# Nanobody replacements at a strand surface of peptide methionine sulfoxide reductase

The binder covers a surface built mainly from β-strands on peptide methionine sulfoxide reductase from Alphaproteobacteria. Histidine, tryptophan and tyrosine side chains offer flat faces for packing there, while arginines and glutamates offer charged partners. The binder is a nanobody (VHH) of 121 residues. All structures and binding effects described here are computed predictions, not measurements.

Target sequence, possibly one domain of the protein: MTAPDHDPRVLAERLDGWPDGHCEGSFEGRRFGVTLHRSGDGRRIWLYGEERGGGGIVSANLYRLADGEVLLRPCEMPAEVVARFVLGFRPETPS

Starting binder: QWQLVESGGGLVQAGGSLRLSCTASGFTFPILKMGWYRQTAGNEREWVAFISSDGKTYYADSVEGRFTISRDNAKNTVYLQMNSLKPEDTAVYYCAALVDDEEEDRFKLYWGQGTPVTVSS

Predicted structure:
Amino acid sequence: MTAPDHDPRVLAERLDGWPDGHCEGSFEGRRFGVTLHRSGDGRRIWLYGEERGGGGIVSANLYRLADGEVLLRPCEMPAEVVARFVLGFRPETPS
Amino acid sequence: QWQLVESGGGLVQAGGSLRLSCTASGFTFPILKMGWYRQTAGNEREWVAFISSDGKTYYADSVEGRFTISRDNAKNTVYLQMNSLKPEDTAVYYCAALVDDEEEDRFKLYWGQGTPVTVSS
Repeated sequence: MTAPDHDPRVLAERLDGWPDGHCEGSFEGRRFGVTLHRSGDGRRIWLYGEERGGGGIVSANLYRLADGEVLLRPCEMPAEVVARFVLGFRPETPS
Repeated sequence: QWQLVESGGGLVQAGGSLRLSCTASGFTFPILKMGWYRQTAGNEREWVAFISSDGKTYYADSVEGRFTISRDNAKNTVYLQMNSLKPEDTAVYYCAALVDDEEEDRFKLYWGQGTPVTVSS
């Protein structure tokens, strides 16, 4: 079952607005620390989030293809988990 | 068969210093960044520092100015020099390596076994 709310292109656009490297923020009232790695050509993004206080992990790779397609590759979790996190996470960092 | 081997942890008084090391071996694919996370007694894991393969360094706000990450070009080893230690730095420190796994076409994070650091007040 595929839901339109986790279109990978929308996720990629959202991730483009996040701070480079590491940031803190909130998701559904829970605090997460999030690390991003972006390849030099911008084609590949790695996301790794850990909930402060333990319990929650979110991890995925995301790829931009030459034809404008975007692929989401979760790290051993449902794509919906990653999509909800990316759409709902609010980074705390100023600027 | 890859390895990440940490050393240097221990018990130290507040205001003291420790130096952690982590040596990587057996990785088939390039390591893009190496560094440290730490996990406190409350199971809170937090990122501490990374150093990129090109030598750029990155630090969490909580440790910047007190901790220094560096690498030894010849030994595939990173160091974390921890100065002005505080009791809140007490944690198990895990070496981490971000690898470009070219067979699976994904970035993948690898973890060491951890080295405990206790900072007494």

Numbering is sequential along each chain and follows no antibody scheme. At the start, the binder's CDR3 lies across target His37, Arg44, Trp46 and Tyr48, CDR1 meets His37, and CDR2 meets Thr35. The framework also takes part, reaching target His22, Thr35, Tyr48, Glu50 and Arg52. Each mutant is made from, and compared with, the best design so far, called the parent.

## CDR3 and CDR2 on the target's strands

The first mutant combines two CDR3 replacements, Asp100 to Glu and Phe107 to Tyr, and its predicted grip on the target loosens greatly. In the parent, Asp100 forms a salt bridge with target Arg44, while Phe107 rests against target His37, Arg44 and Trp46 and makes a backbone hydrogen bond to Asn61. The mutant cannot be placed reliably on the target. Both replacements are conservative, which suggests little spare room at one or both sites.

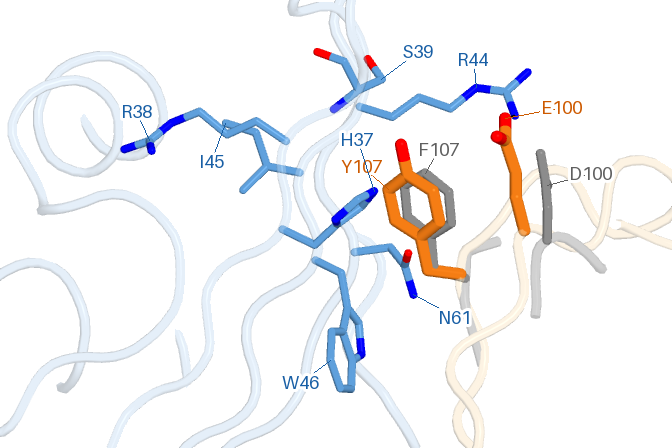
Asp100 to Glu and Phe107 to Tyr near target His37, Arg44, Trp46 and Asn61, with old side chains gray, new ones orange and target residues blue. Dashes in these pictures mark polar contacts in a single prediction; some don't hold up in repeat predictions, and the text doesn't count them.

With Leu98 to Ser and Asp105 to Leu, both in CDR3, the binder is predicted to associate far less readily than the parent. Leu98 normally lies against target His37 and Trp46, and Asp105 makes a backbone hydrogen bond to target Tyr63. No dependable arrangement emerges for the mutant. A small, polar serine probably covers the two rings poorly, although its effect cannot be separated from that of Leu105.

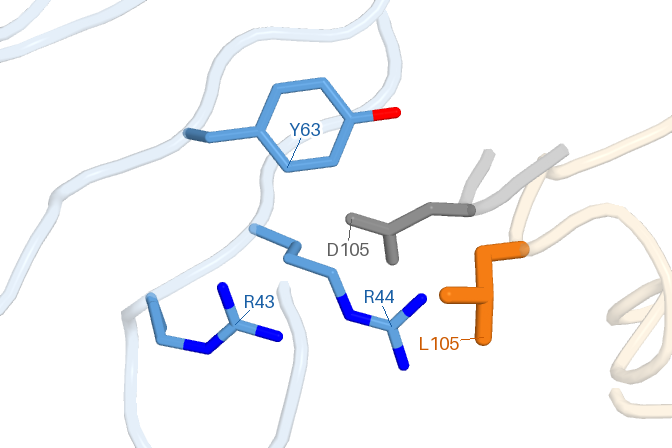
Asp105 to Leu, laid onto the parent's pose, with target Arg43, Arg44 and Tyr63.

If Phe50 in CDR2 is changed to Asn, the complex is expected to form much less readily. The parent's phenyl ring sits against target Thr35, and without it the binder's position becomes uncertain. The starting interface may depend on this nonpolar contact, which a short amide would not reproduce.

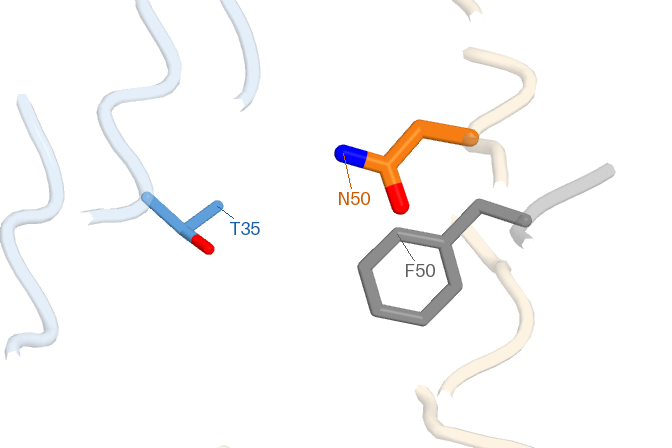
Phe50 to Asn beside target Thr35.

Pairing Phe50 to Tyr with Leu109 to Thr in CDR3 sharply loosens the modelled grip. The original side chains touch target Thr35 and the Trp46–Tyr48 pair, respectively; the new contacts cannot be assigned with confidence. Tyrosine adds a hydroxyl that needs space and a partner, and threonine offers the aromatic pair less hydrocarbon. Either could be responsible.

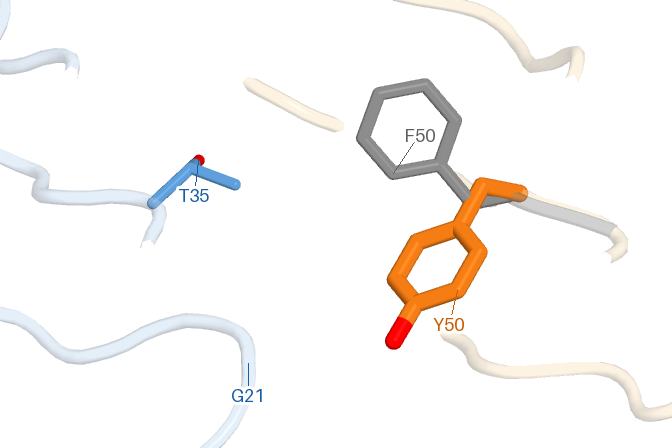
Phe50 to Tyr, superimposed on the parent's pose, with target Gly21 and Thr35.

The mutant carrying only Asp100 to Glu is predicted to associate far less readily. It keeps the charge that pairs with target Arg44, yet has no well-defined binding mode. One extra methylene is thus enough to do harm without any change at binder Phe107, suggesting that the position of the carboxylate, or the loop shape that aspartate supports, matters.

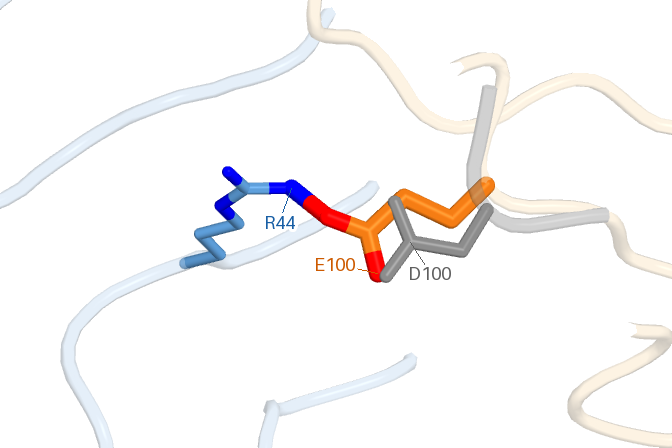
Asp100 to Glu beside target Arg44.

When the binder undergoes Asp100 to Tyr and Leu109 to Met, its complex is computed to form much less readily. Tyrosine cannot make the salt bridge to target Arg44, and methionine substitutes a more flexible chain for the leucine on target Trp46 and Tyr48. The bound geometry is unresolved. Losing the aspartate could be sufficient explanation, so little can be concluded about methionine.

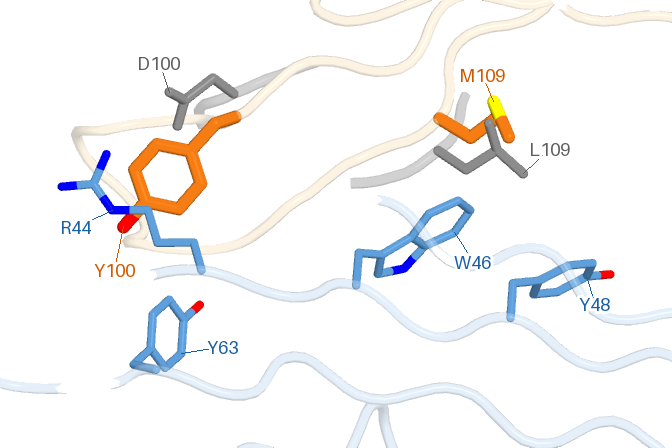
Asp100 to Tyr and Leu109 to Met with target Arg44, Trp46, Tyr48 and Tyr63.

The predicted grip of the Leu98 to Glu, Phe107 to Leu mutant is far looser. In the parent, both positions press on target His37 and Trp46, whereas the mutant finds no convincing placement. Introducing a carboxylate into this cluster probably carries a desolvation cost, and the smaller leucine would cover less surface than the phenyl ring.

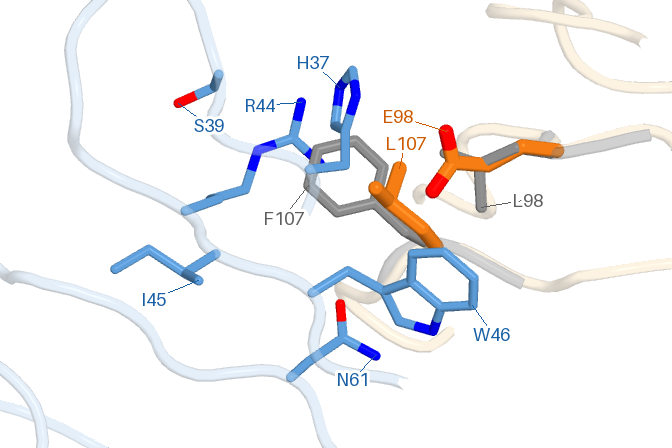
Leu98 to Glu and Phe107 to Leu, laid onto the parent's pose, with target His37, Arg44, Trp46 and Asn61.

Leu98 to Thr alone gives a binder expected to associate much less readily. Threonine is shorter and more polar than leucine and may fail to span target His37 and Trp46, though the modelled complex is too uncertain to show this.

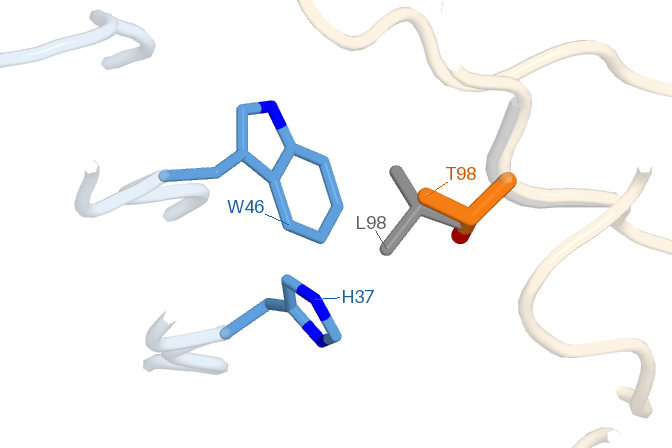
Leu98 to Thr, superimposed on the parent's pose, with target His37 and Trp46.

If Asp105 is changed to Arg, the complex is predicted to form about as readily as before. The backbone hydrogen bond to target Tyr63 survives, and binder Tyr37 in the framework gains a contact with target Glu50. A main-chain interaction can plausibly tolerate even a reversal of side-chain charge. With no clear advantage, the replacement is not kept.

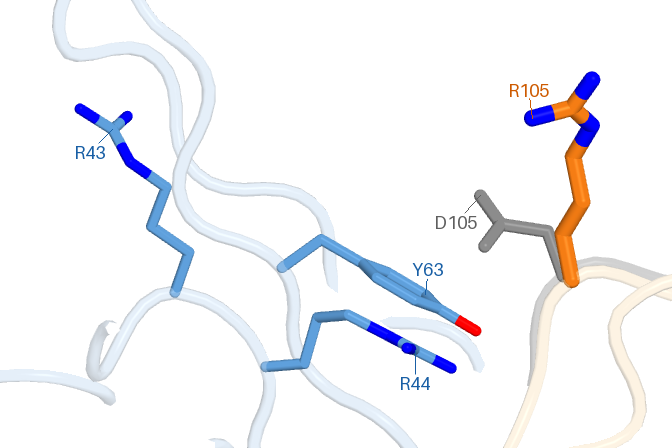
Asp105 to Arg near target Arg43, Arg44 and Tyr63.

Leu98 to Tyr greatly loosens the computed grip. Leucine's contacts with target His37 and Trp46 give way to a complex with no trustworthy geometry. Although an aromatic ring can stack on such partners, tyrosine may be too large and rigid for this space.

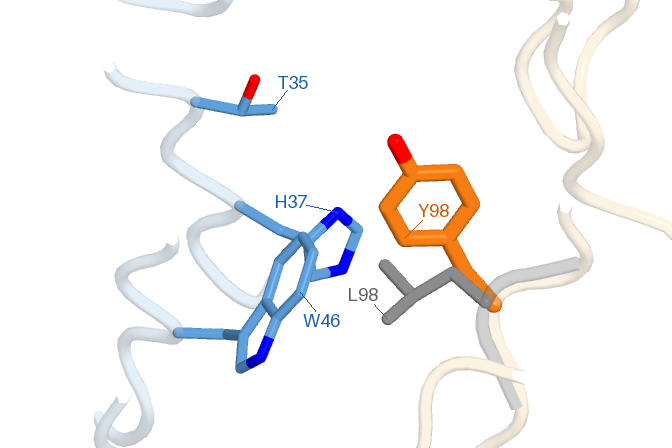
Leu98 to Tyr, laid onto the parent's pose, with target Thr35, His37 and Trp46.

The Leu98 to Ile mutant is predicted to associate less readily, though the loss is smaller than for the other mutants at this position. Its placement against target His37 and Trp46 is again uncertain. Isoleucine preserves size and hydrophobicity but branches closer to the backbone, so shape appears to count as well. The starting design remains the parent.

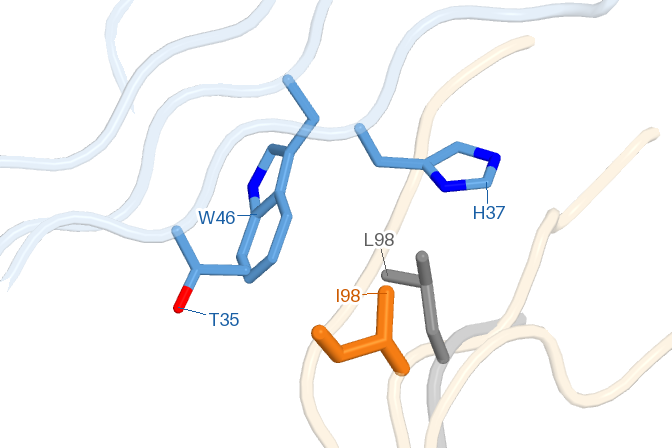
Leu98 to Ile with target Thr35, His37 and Trp46.

## CDR1 and CDR2 around target His22, Thr35 and His37

If the binder undergoes Lys33 to Ile in CDR1 and Tyr58 to Gln in CDR2, its complex is expected to form more readily. Lys33 hydrogen-bonds to target His37, which Ile33 only grazes. Tyr58, however, has no persistent target contact, whereas Gln58 lies against target His22 and hydrogen-bonds to its backbone. This new anchor is a plausible source of the gain, although the pair does not isolate it. Both replacements pass into the new parent.

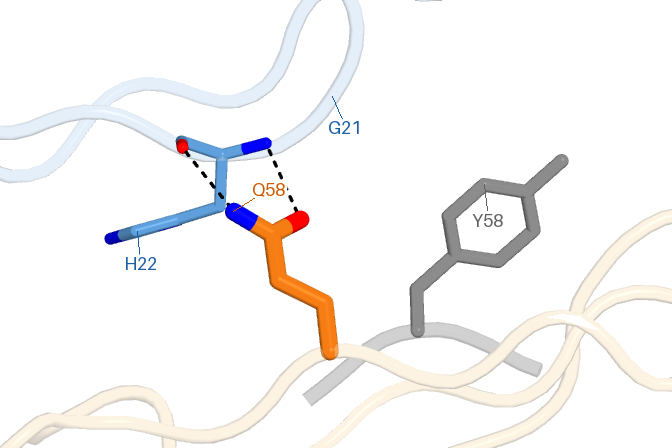
Tyr58 to Gln beside target Gly21 and His22.

Leu32 to Asp, in CDR1, tightens the predicted grip. Leucine simply rests on target His37; aspartate keeps that contact and adds a hydrogen bond, as suits a carboxylate next to an imidazole. Binder Ile33 also settles against His37, and binder Asp105 gains a salt bridge to target Arg43, so the benefit may extend beyond the replaced residue. Asp32 is carried forward.

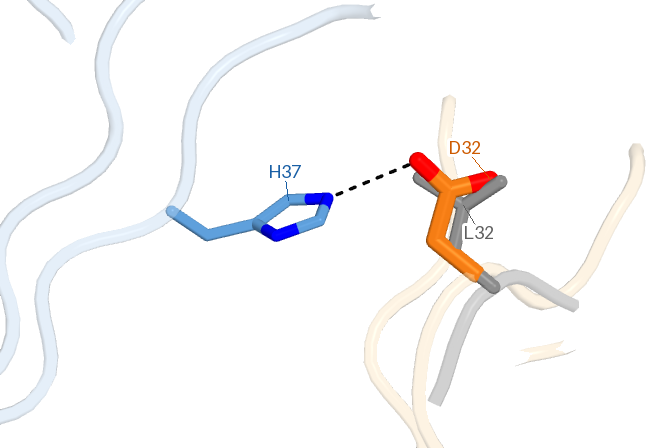
Leu32 to Asp beside target His37.

Phe50 to Asn, now made in the parent containing Asp32, Ile33 and Gln58, yields a binder computed to associate more readily. The ring's packing against target Thr35 gives way to glancing contacts with His22 and Thr35. In the binder's framework, Arg45 gains a backbone-to-backbone hydrogen bond with target Gly53, while Glu44 loses its contact with that glycine. The same replacement is strongly unfavorable in the starting design. One interpretation is that the new CDR contacts make the ring dispensable, and that removing it lets the framework settle differently. Asn50 joins the parent.

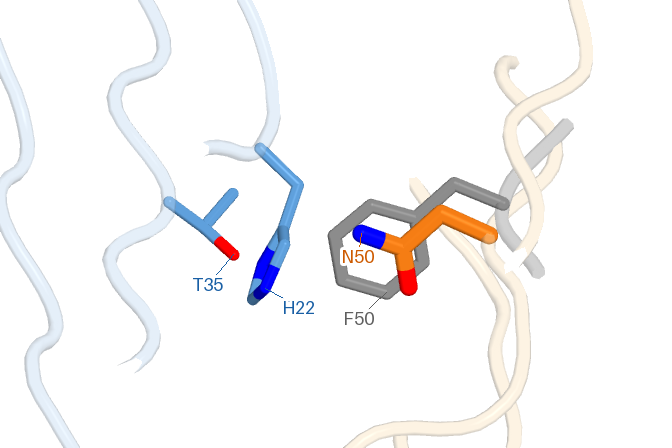
Phe50 to Asn with target His22 and Thr35.

When Asn50 is changed in turn to Asp, the complex is predicted to form far less readily. Aspartate still brushes target Thr35 but no longer His22, and the bond between binder Arg45 and target Gly53 disappears, although binder Gln58 gains a contact with target Gly21. Since the two side chains are nearly the same size, the likely difficulty is a partly buried charge without a partner.

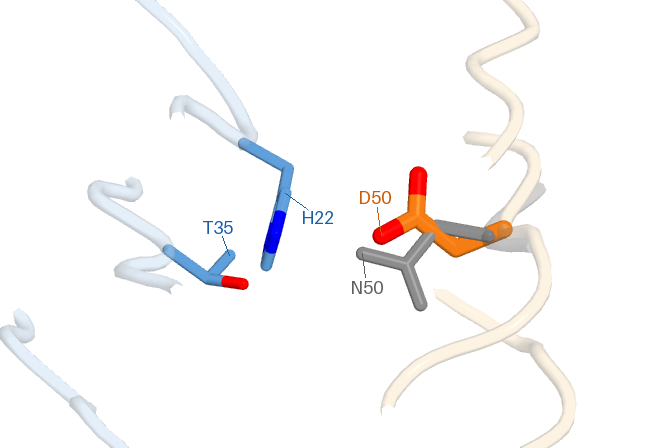
Asn50 to Asp with target His22 and Thr35.

## Contacts across the three CDRs

With Asp105 to Pro and Leu109 to Phe in CDR3, the modelled grip loosens greatly. In this parent, Asp105 forms salt bridges with target Arg43 and Arg44. Proline touches Arg44 and retains the backbone hydrogen bond to target Tyr63, but forms neither bridge. Phe109 contacts target Trp46 and Tyr48 as leucine does. Elsewhere, binder Tyr37 leaves target Glu50, and binder Arg45 loses its backbone bond to target Gly53. Lost charge pairing, a stiffer loop or displacement by the larger ring could each contribute.

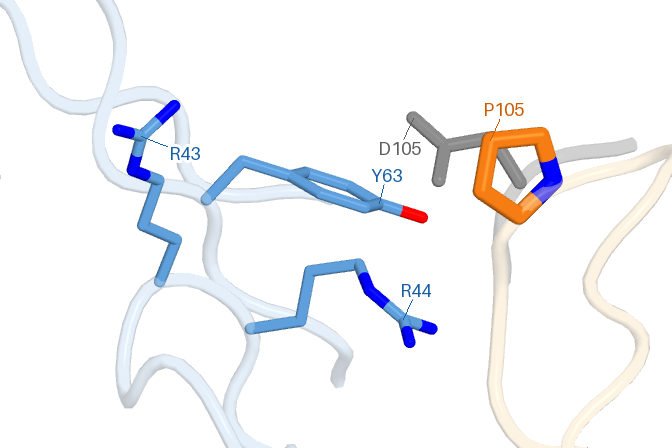
Asp105 to Pro near target Arg43, Arg44 and Tyr63.

The CDR1 mutant with Asp32 to Pro and Ile33 to Arg is expected to associate less readily than the parent. Proline gives up the hydrogen bond to target His37 and scarcely reaches it. Arginine exchanges isoleucine's packing for a hydrogen bond to His37 and a salt bridge to target Asp20, and binder Gln58 adds a contact with target Gly21. These gains apparently fail to offset the losses, which include binder Tyr37's contact with target Glu50, binder Arg45's backbone bond to target Gly53 and binder Asp105's bridge to target Arg43.

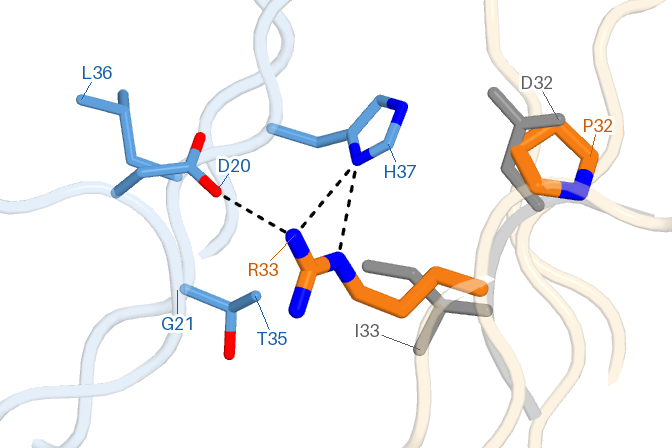
Asp32 to Pro and Ile33 to Arg with target Asp20, Gly21, Thr35 and His37.

If Gln58 in CDR2 is changed to Ser, the complex is predicted to form much less readily. Glutamine's packing and hydrogen bond at target His22 shrink to a marginal contact. Binder Arg45 also loses its packing against target Glu50 and its backbone bond to target Gly53. Serine is polar but seems too short, supporting the view that glutamine's reach helps to hold this side of the interface in place.

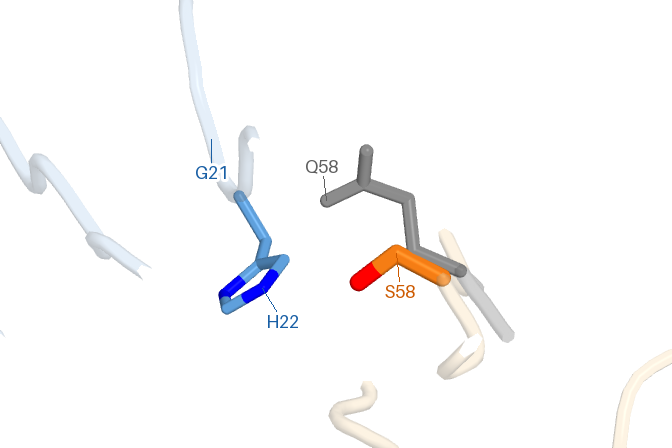
Gln58 to Ser beside target Gly21 and His22.

## The whole interface

The best design overall carries Leu32 to Asp, Lys33 to Ile, Phe50 to Asn and Tyr58 to Gln, with CDR3 unchanged. It is predicted to bind far better than the starting design, and its interface is modelled with confidence.

Final binder: QWQLVESGGGLVQAGGSLRLSCTASGFTFPIDIMGWYRQTAGNEREWVANISSDGKTQYADSVEGRFTISRDNAKNTVYLQMNSLKPEDTAVYYCAALVDDEEEDRFKLYWGQGTPVTVSS

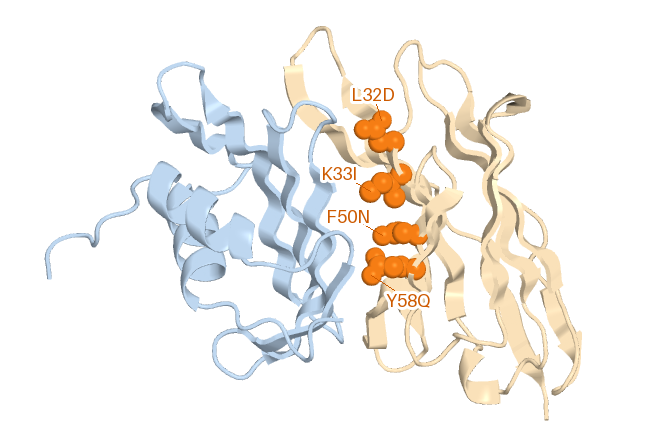
The final complex, with the target pale blue, the binder pale orange and side chains that differ from the start shown as orange spheres.

The predictions favor a closely fitted hydrophobic CDR3, with Leu98, Phe107 and Leu109 covering target His37, Trp46 and Tyr48, and a short acidic side chain at binder position 100 facing target Arg44. The evidence is most direct for Leu98 and Asp100, since Phe107 and Leu109 are replaced only in double mutants. Binder position 105 supplies a backbone bond to target Tyr63. It tolerates arginine in the starting design, but in the final one its aspartate also pairs with target Arg43 and Arg44.

Around this core, the predictions favor hydrogen-bonding partners for the target's histidines: Asp32, beside a nonpolar Ile33, for His37, and a long amide at position 58 for the His22 backbone. The binder's framework completes the surface, with Trp47 on target His22, Tyr37 and Trp111 on Tyr48, Arg45 on Glu50 and Gly53, and Glu46 on Arg52. Binder position 50 depends on context, preferring phenylalanine at the start and neutral asparagine once the other CDR1 and CDR2 replacements are present. The changes to avoid, by these predictions, are altering the size or branching of Leu98, lengthening Asp100, placing a negative charge at position 50 and shortening Gln58.